Comparing antibody variants against NrdI

The target is the class Ib ribonucleoside-diphosphate reductase assembly flavoprotein NrdI: MSRQTPVYYYSSASGLVRSFAERLDRPVLDLSVRDVRQSEADGPWVLLTPSYKTGNEANDTIPEAVRRFLRSPVNRRRMVGVMGSGNRNFGRYYQHAARDIAARSGRPVLFEFEIAGTPWDVEECRRVLEDLDVALAAGHHPAA

The starting antibody Fv, whose residues are marked HC (heavy chain) or LC (light chain) and numbered sequentially along each, is: VH: EVTLKESGPALVKPTQTLTLTCTFSGFSFNTNGGEIGWIRQPPGKALEWLANIGYEDDKYYNPSLKNRLTISKDTSKNQVVLTMTNMDPVDTATYYCARIPRIRGLVWGQGTMVTVSS VL: DIQMTQSPSSLSASVGDRVTITCLASEDISKSLAWYQQKPGKAPKLLIYAAFILKSGVPSRFSGSGSGTDYTLTISSLQPEDFATYYCQQGYSNLLTFGGGTKVEIK

The predicted pose of the binder on its target:
Amino acid sequence: MSRQTPVYYYSSASGLVRSFAERLDRPVLDLSVRDVRQSEADGPWVLLTPSYKTGNEANDTIPEAVRRFLRSPVNRRRMVGVMGSGNRNFGRYYQHAARDIAARSGRPVLFEFEIAGTPWDVEECRRVLEDLDVALAAGHHPAA
Amino acid sequence: EVTLKESGPALVKPTQTLTLTCTFSGFSFNTNGGEIGWIRQPPGKALEWLANIGYEDDKYYNPSLKNRLTISKDTSKNQVVLTMTNMDPVDTATYYCARIPRIRGLVWGQGTMVTVSS
Amino acid sequence: DIQMTQSPSSLSASVGDRVTITCLASEDISKSLAWYQQKPGKAPKLLIYAAFILKSGVPSRFSGSGSGTDYTLTISSLQPEDFATYYCQQGYSNLLTFGGGTKVEIK
């Protein structure tokens, strides 16, 4: 029986990403909560992050809570994948945070959805995460 | 259950235009449902991607063939259509329709063999 | 576009052998790589996506690894039913590309 890989997520006050995360039927941890943000993941984990457009390209599309969690070398090493929530109206910034974090960390983008996602998106994401749990239980890890 | 089925002519004469239709079911073709596209394989040769189309009508074509290809969709009929102009015997191949979720791997139709000869 | 160079183009091995197939991308594809198995007369079948994630129902003797530009499919103990042609495919760009294929023959 494989461990259910937890999802650490950030969701703004709109709650759209939280709504998606809470439907994944697995442990989900909210990075807007200080105690979660200051903790170390106890094993492999997956990031779920929105991508926001700022007023200029110099500004980071990665939420501050996510950046703070990733300051820990342990958390960075244990991250096994990234999922993104985006908005097509962002143009070139569509999914930028998730894709940027994935590229810099050498971890795959595992799933992308718009806004709060559909019931179909939730079901597909659950399947990707289940496949990931099996891969990790078999010793297949992206950092190895 | 996701299904994709290719239909169109089995035989086409050189210079004619090939029209292939993919009829699909078992998934929601929406902004998050990925894309649908076409891949071909000449007998005994490698797979070659041709084109794909998303729900928002975003289209991508193989650069080496793009002047010969047109992809379109009719979401009310669950269909995607590929046309390929100026067919030549080297275009003889099995043509596959596929769902392209980009993150997860492709889901393939059964394929349809198209022979181009006089 | 992103070129995928797959090697070897063919190989012959005995049942029980460990088989390794390599795929090189012309640029970093951030693990957006899938492996397919194709038997004669059949559509390709997905084995692995995201470079290392085994699709449900695929035997555990299949595994994938790699990062950046270098990726590998491994069959830990070759079985008679593994006679097939294997393809890698990148999905990093909007313009999909496949490797040239590797035909695996069993002796």

All structures and binding outcomes here are computed predictions, and experiments might tell a different story.

Problem. The first candidate makes HC Thr31His/LC Ala50Ile in the starting design, our reference. The threonine grazes target Arg88 and Glu114, and the alanine grazes target Pro108 and Leu110. Should we worry about binding?

Solution. No, predicted binding is about the same, and the reference stays. The histidine remains marginal, while the isoleucine settles against Pro108 and Leu110 without evident net benefit.

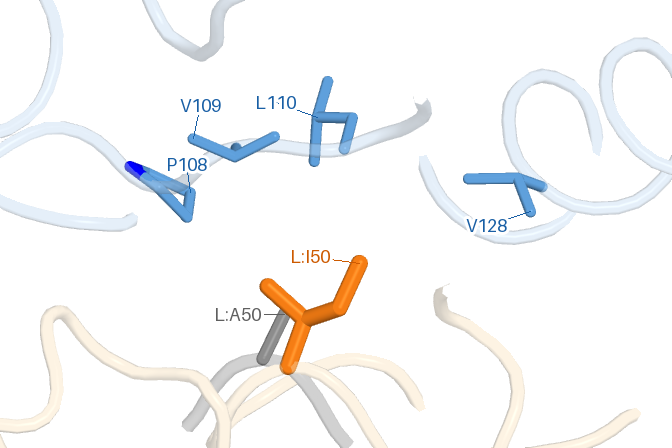
LC Ala50Ile beside target Pro108 and Leu110, with the old side chain gray, the new one orange and target residues blue. Only one of the repeated predictions is pictured each time, with dashes for its possible hydrogen bonds; only those that persist from model to model count as bonds in the text.

Problem. Consider HC Thr31Ile/LC Phe52Leu. The threonine is peripheral, while the phenylalanine lies against target Pro108, Leu132, Ala135, His140 and Pro142. Is the pair beneficial, detrimental or neutral?

Solution. Strongly detrimental in the prediction, with no reliable bound arrangement. Leucine may be unable to span the ring's broad, largely nonpolar patch, though neither edit is isolated.

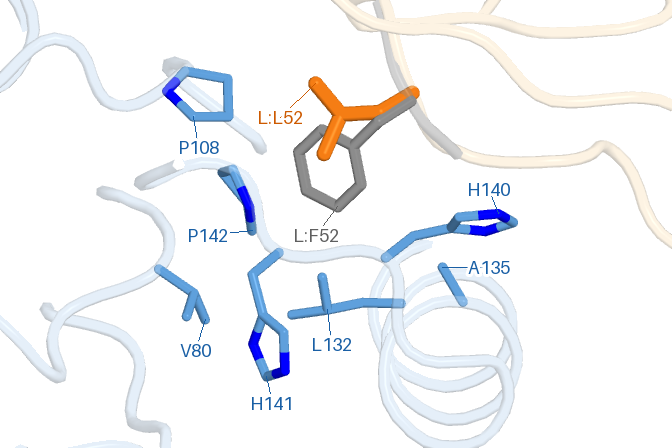
LC Phe52Leu among target Pro108, Leu132, His140 and Pro142.

Problem. Take HC Glu56Trp/HC Arg104Gln/LC Ala50Val/LC Ile53Arg. On the target, the glutamate brushes Arg88, the arginine salt-bridges Glu124 and contacts Val128, the alanine grazes Pro108 and Leu110, and the isoleucine meets Asp131. Does this candidate retain, exceed or fall short of the reference's binding?

Solution. It is predicted to fall far short, with no dependable pose. Losing the salt bridge could contribute, but four simultaneous edits obscure the cause.

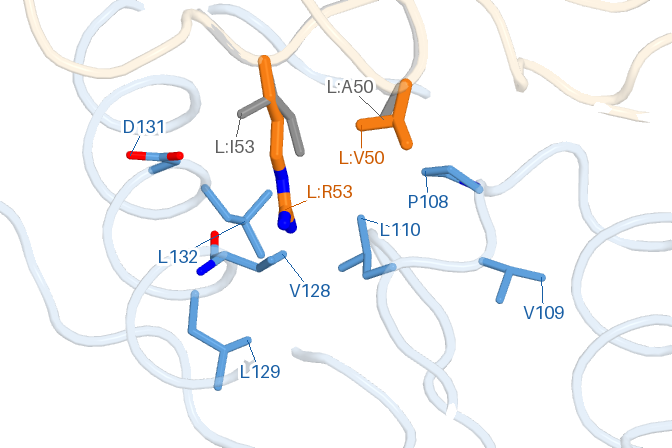
LC Ala50Val/LC Ile53Arg, overlaid on the reference pose, near target Pro108, Leu110 and Asp131.

Problem. LC Ala50Phe alone puts a ring where a methyl group skims target Pro108 and Leu110. Does it leave binding intact?

Solution. No, modelled binding is severely impaired, and the antibody cannot be placed with confidence. The space that accepts isoleucine is probably too tight for a rigid aromatic ring.

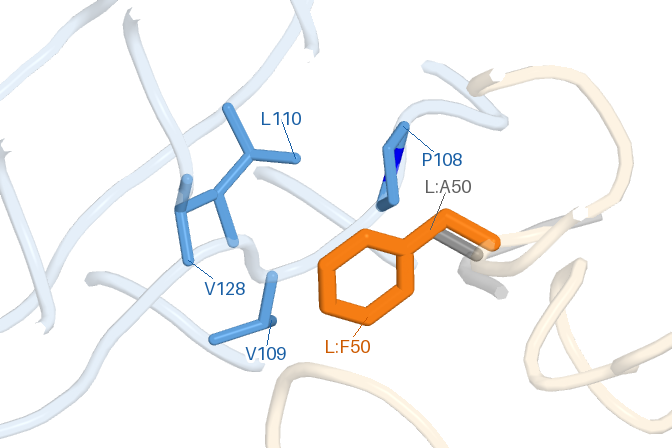
LC Ala50Phe beside target Pro108, Val109, Leu110 and Val128.

Problem. HC Arg99Lys replaces an arginine resting on target Trp120. Could it cost the binder some grip?

Solution. No, the predicted grip is much as before, and the reference stays. Lysine finds no lasting partner, but HC Arg102 hydrogen-bonds to target Tyr94 and LC Ser63 meets target His140, perhaps compensating.

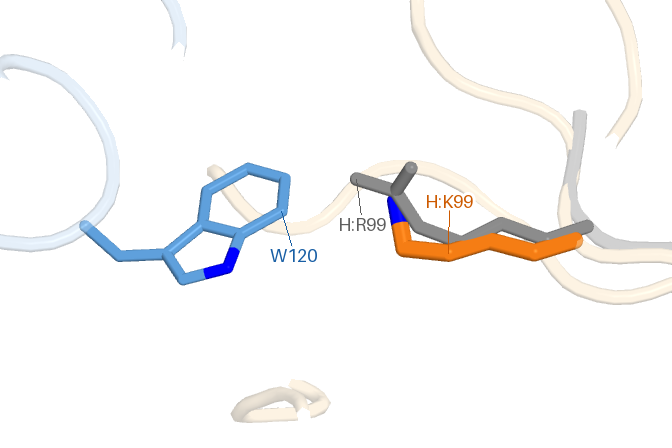
HC Arg99Lys near target Trp120.

Problem. HC Pro101Arg changes a CDR-H3 residue with no stable target contact. Would it make binding worse or better?

Solution. Better, by prediction, and this becomes the reference. The arginine forms a salt bridge with target Glu124. That charge pairing apparently outweighs changes at HC Asn32, which gains target Trp120 but loses Phe113 and its hydrogen bonds to Glu114 and Asp121.

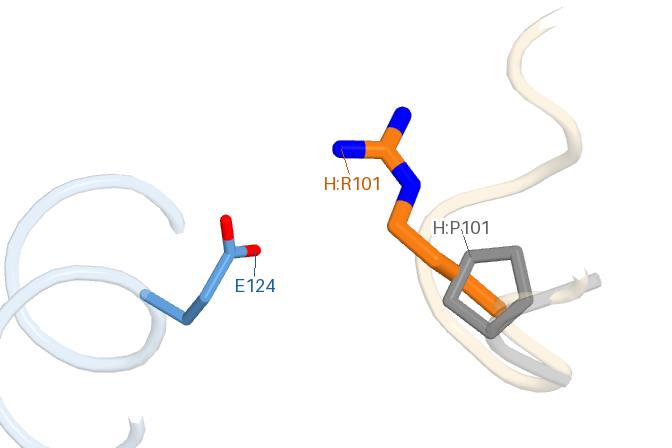
HC Pro101Arg near target Glu124.

Problem. In HC Ser28Pro/HC Asn32His, the serine has no regular partner and the asparagine leans on target Trp120. Is there reason to fear for binding?

Solution. No, binding is expected to improve, and both edits enter the reference. Proline now meets Trp120, histidine contacts target Glu114 and Thr118, and HC Arg99 pairs with target Glu124. Proline rings often sit well against aromatic faces, but either edit could be responsible.

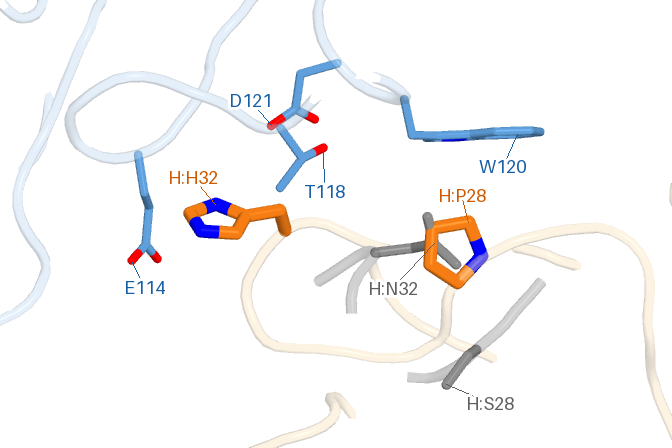
HC Ser28Pro/HC Asn32His near target Glu114, Thr118 and Trp120, with the old binder overlaid on the new pose.

Problem. LC Ala50Tyr/LC Phe52His changes two residues touching target Pro108, the phenylalanine also covering Leu132, Ala135, His140 and Pro142. Which label fits: beneficial, detrimental or neutral?

Solution. Detrimental, by a large predicted margin, and no trustworthy pose emerges. Tyrosine may crowd the site, as suspected for LC Ala50Phe, while the more polar histidine may suit its patch poorly.

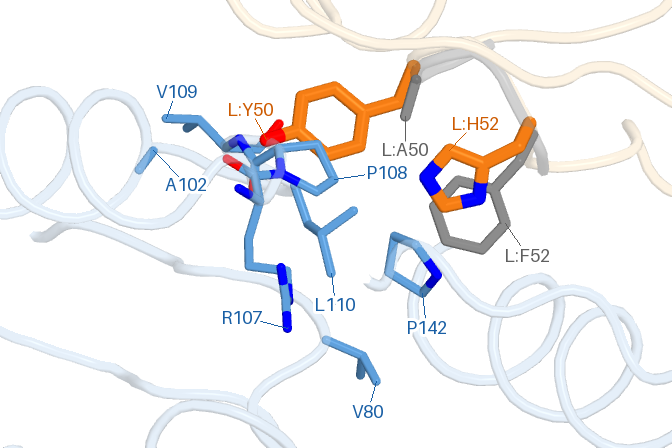
LC Ala50Tyr/LC Phe52His, overlaid on the reference pose, near target Pro108, Leu110 and Pro142.

Problem. HC Thr31Gly removes a side chain that now has no consistent target contact. Does the candidate match, surpass or trail the reference?

Solution. It roughly matches it in computed binding and is not carried forward. Glycine only skims target Arg88 and Glu114, while HC His32 adds contact with target Asp121. The threonine seems to contribute little.

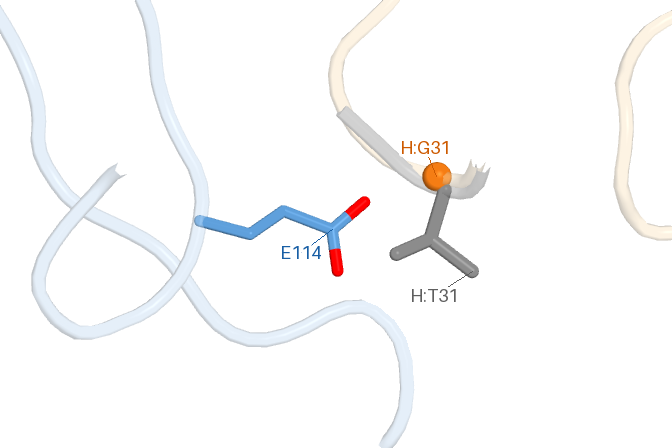
HC Thr31Gly near target Glu114.

Problem. LC Phe52Leu/LC Lys55Gln replaces the ring lying among target Pro108, Leu132 and Pro142, along with a lysine that just reaches target Asp131. Does binding survive intact?

Solution. No, it is predicted to suffer badly, leaving no reliable contacts to inspect. Both candidates containing LC Phe52Leu fare poorly, which points to the ring without proving its role.

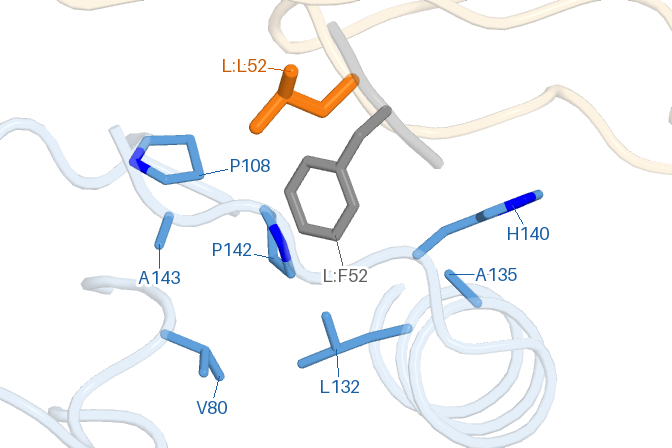
LC Phe52Leu among target Pro108, Leu132, Ala135 and Pro142.

Problem. Now consider HC Pro28Glu/LC Lys31Gly. The proline rests on target Trp120, while the lysine hydrogen-bonds to the backbone of target Gly106 and lies along Pro108 and Pro142. Could the grip loosen?

Solution. No, the modelled grip tightens, giving a new reference. Glutamate still meets Trp120, and glycine hardly reaches Pro108, but LC Ser30 gains a backbone-to-backbone hydrogen bond with target Val109. Glycine's flexibility may permit that approach, though it is not tested alone. The gain comes despite HC Arg99 losing its salt bridge, HC Ile103 losing some packing, and HC Arg104 nearing the like-charged target Arg127.

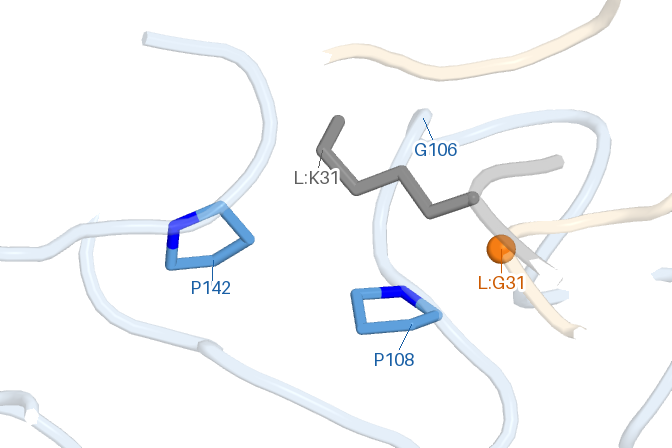
LC Lys31Gly near target Gly106, Pro108 and Pro142.

Problem. LC Ser32Ile replaces a serine in glancing contact with target Val109. Would we expect a worse binder or a better one?

Solution. A better one, the prediction says, and the edit joins the reference. Isoleucine packs against Val109, plausibly burying more nonpolar surface. HC Ile103 also regains target Phe111 and Glu112.

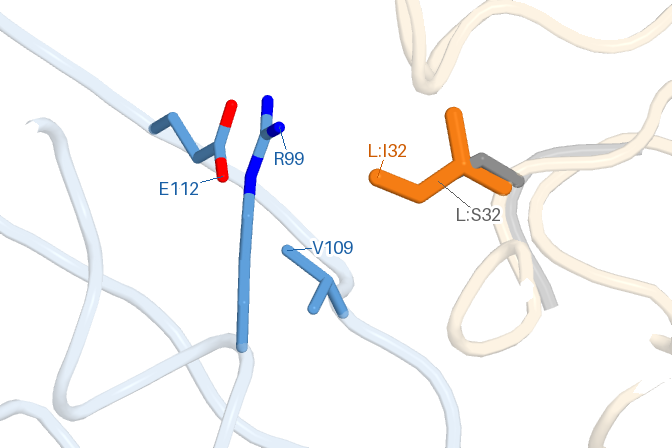
LC Ser32Ile near target Arg99, Val109 and Glu112.

Problem. Take HC Glu28Pro/HC Gly34Ile/HC Ile103Val/HC Arg104Pro. The glutamate and glycine currently lack steady partners. The isoleucine lines target Val109 through Glu112, and the arginine salt-bridges target Glu124 while touching Arg127 and Val128. Should we worry about wrecking binding?

Solution. No, binding is predicted to strengthen, and all four edits enter the reference. HC Pro28 meets target Trp120, which HC Ile34 brushes. HC Val103 keeps Leu110 and Phe111, and HC Pro104 has no lasting contact. HC Arg101 adds a salt bridge to target Asp121 and packing against Phe111 and Glu124. A reshaped loop may seat that arginine better, but no single edit can take the credit.

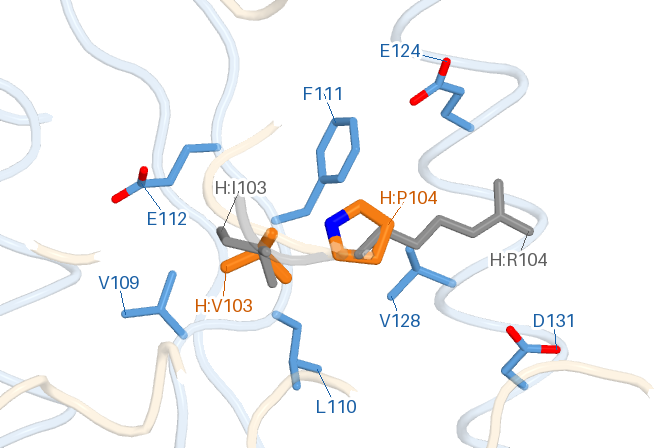
HC Ile103Val/HC Arg104Pro near target Leu110, Phe111, Glu124 and Val128.

Problem. In LC Tyr49Lys/LC Gly91Arg, the tyrosine lies against target Val128 and Asp131, hydrogen-bonding to the latter, and the glycine grazes target Arg99. Beneficial, detrimental or neutral?

Solution. Detrimental to predicted binding, so the reference stands. Lysine salt-bridges Asp131 but gives up Val128, and the new arginine finds no steady partner. HC Arg101 and LC Ala50 also lose some packing. The new charge pair may not repay these losses, or the arginine may be unwelcome near target Arg99.

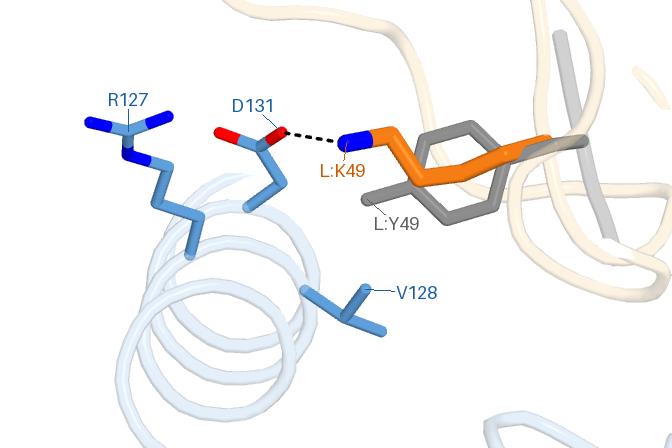
LC Tyr49Lys near target Arg127, Val128 and Asp131.

The best candidate, predicted to bind far better than the start, carries HC Ser28Pro/Asn32His/Gly34Ile/Pro101Arg/Ile103Val/Arg104Pro and LC Lys31Gly/Ser32Ile: VH: EVTLKESGPALVKPTQTLTLTCTFSGFPFNTHGIEIGWIRQPPGKALEWLANIGYEDDKYYNPSLKNRLTISKDTSKNQVVLTMTNMDPVDTATYYCARIRRVPGLVWGQGTMVTVSS VL: DIQMTQSPSSLSASVGDRVTITCLASEDISGILAWYQQKPGKAPKLLIYAAFILKSGVPSRFSGSGSGTDYTLTISSLQPEDFATYYCQQGYSNLLTFGGGTKVEIK

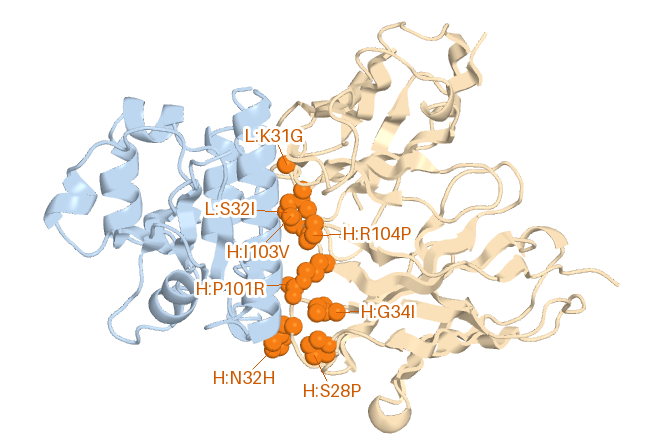
The whole final complex, with the target pale blue, the binder pale orange and side chains that differ from the start as orange spheres.

What, then, does NrdI want from a binder? The predictions favor nonpolar cover along target Pro108 to Phe111, supplied by LC Ala50, LC Ile32 and HC Val103, with a backbone hydrogen bond from LC Ser30 beside a flexible LC Gly31. They favor aromatic rings at LC Phe52, against target Pro108, Leu132 and His140 to Pro142, and at LC Tyr49, against target Val128 and Asp131. Target Asp121 and Glu124 suit the positive charge of HC Arg101, while HC Phe27 and HC Pro28 cover target Trp120 and HC His32 meets target Arg88 and Glu114. Of the favorable edits, only HC Pro101Arg and LC Ser32Ile are tested alone.

The predictions argue against an aromatic ring at LC position 50 and, less directly, against replacing LC Phe52 or trading the packing of LC Tyr49 for a charge.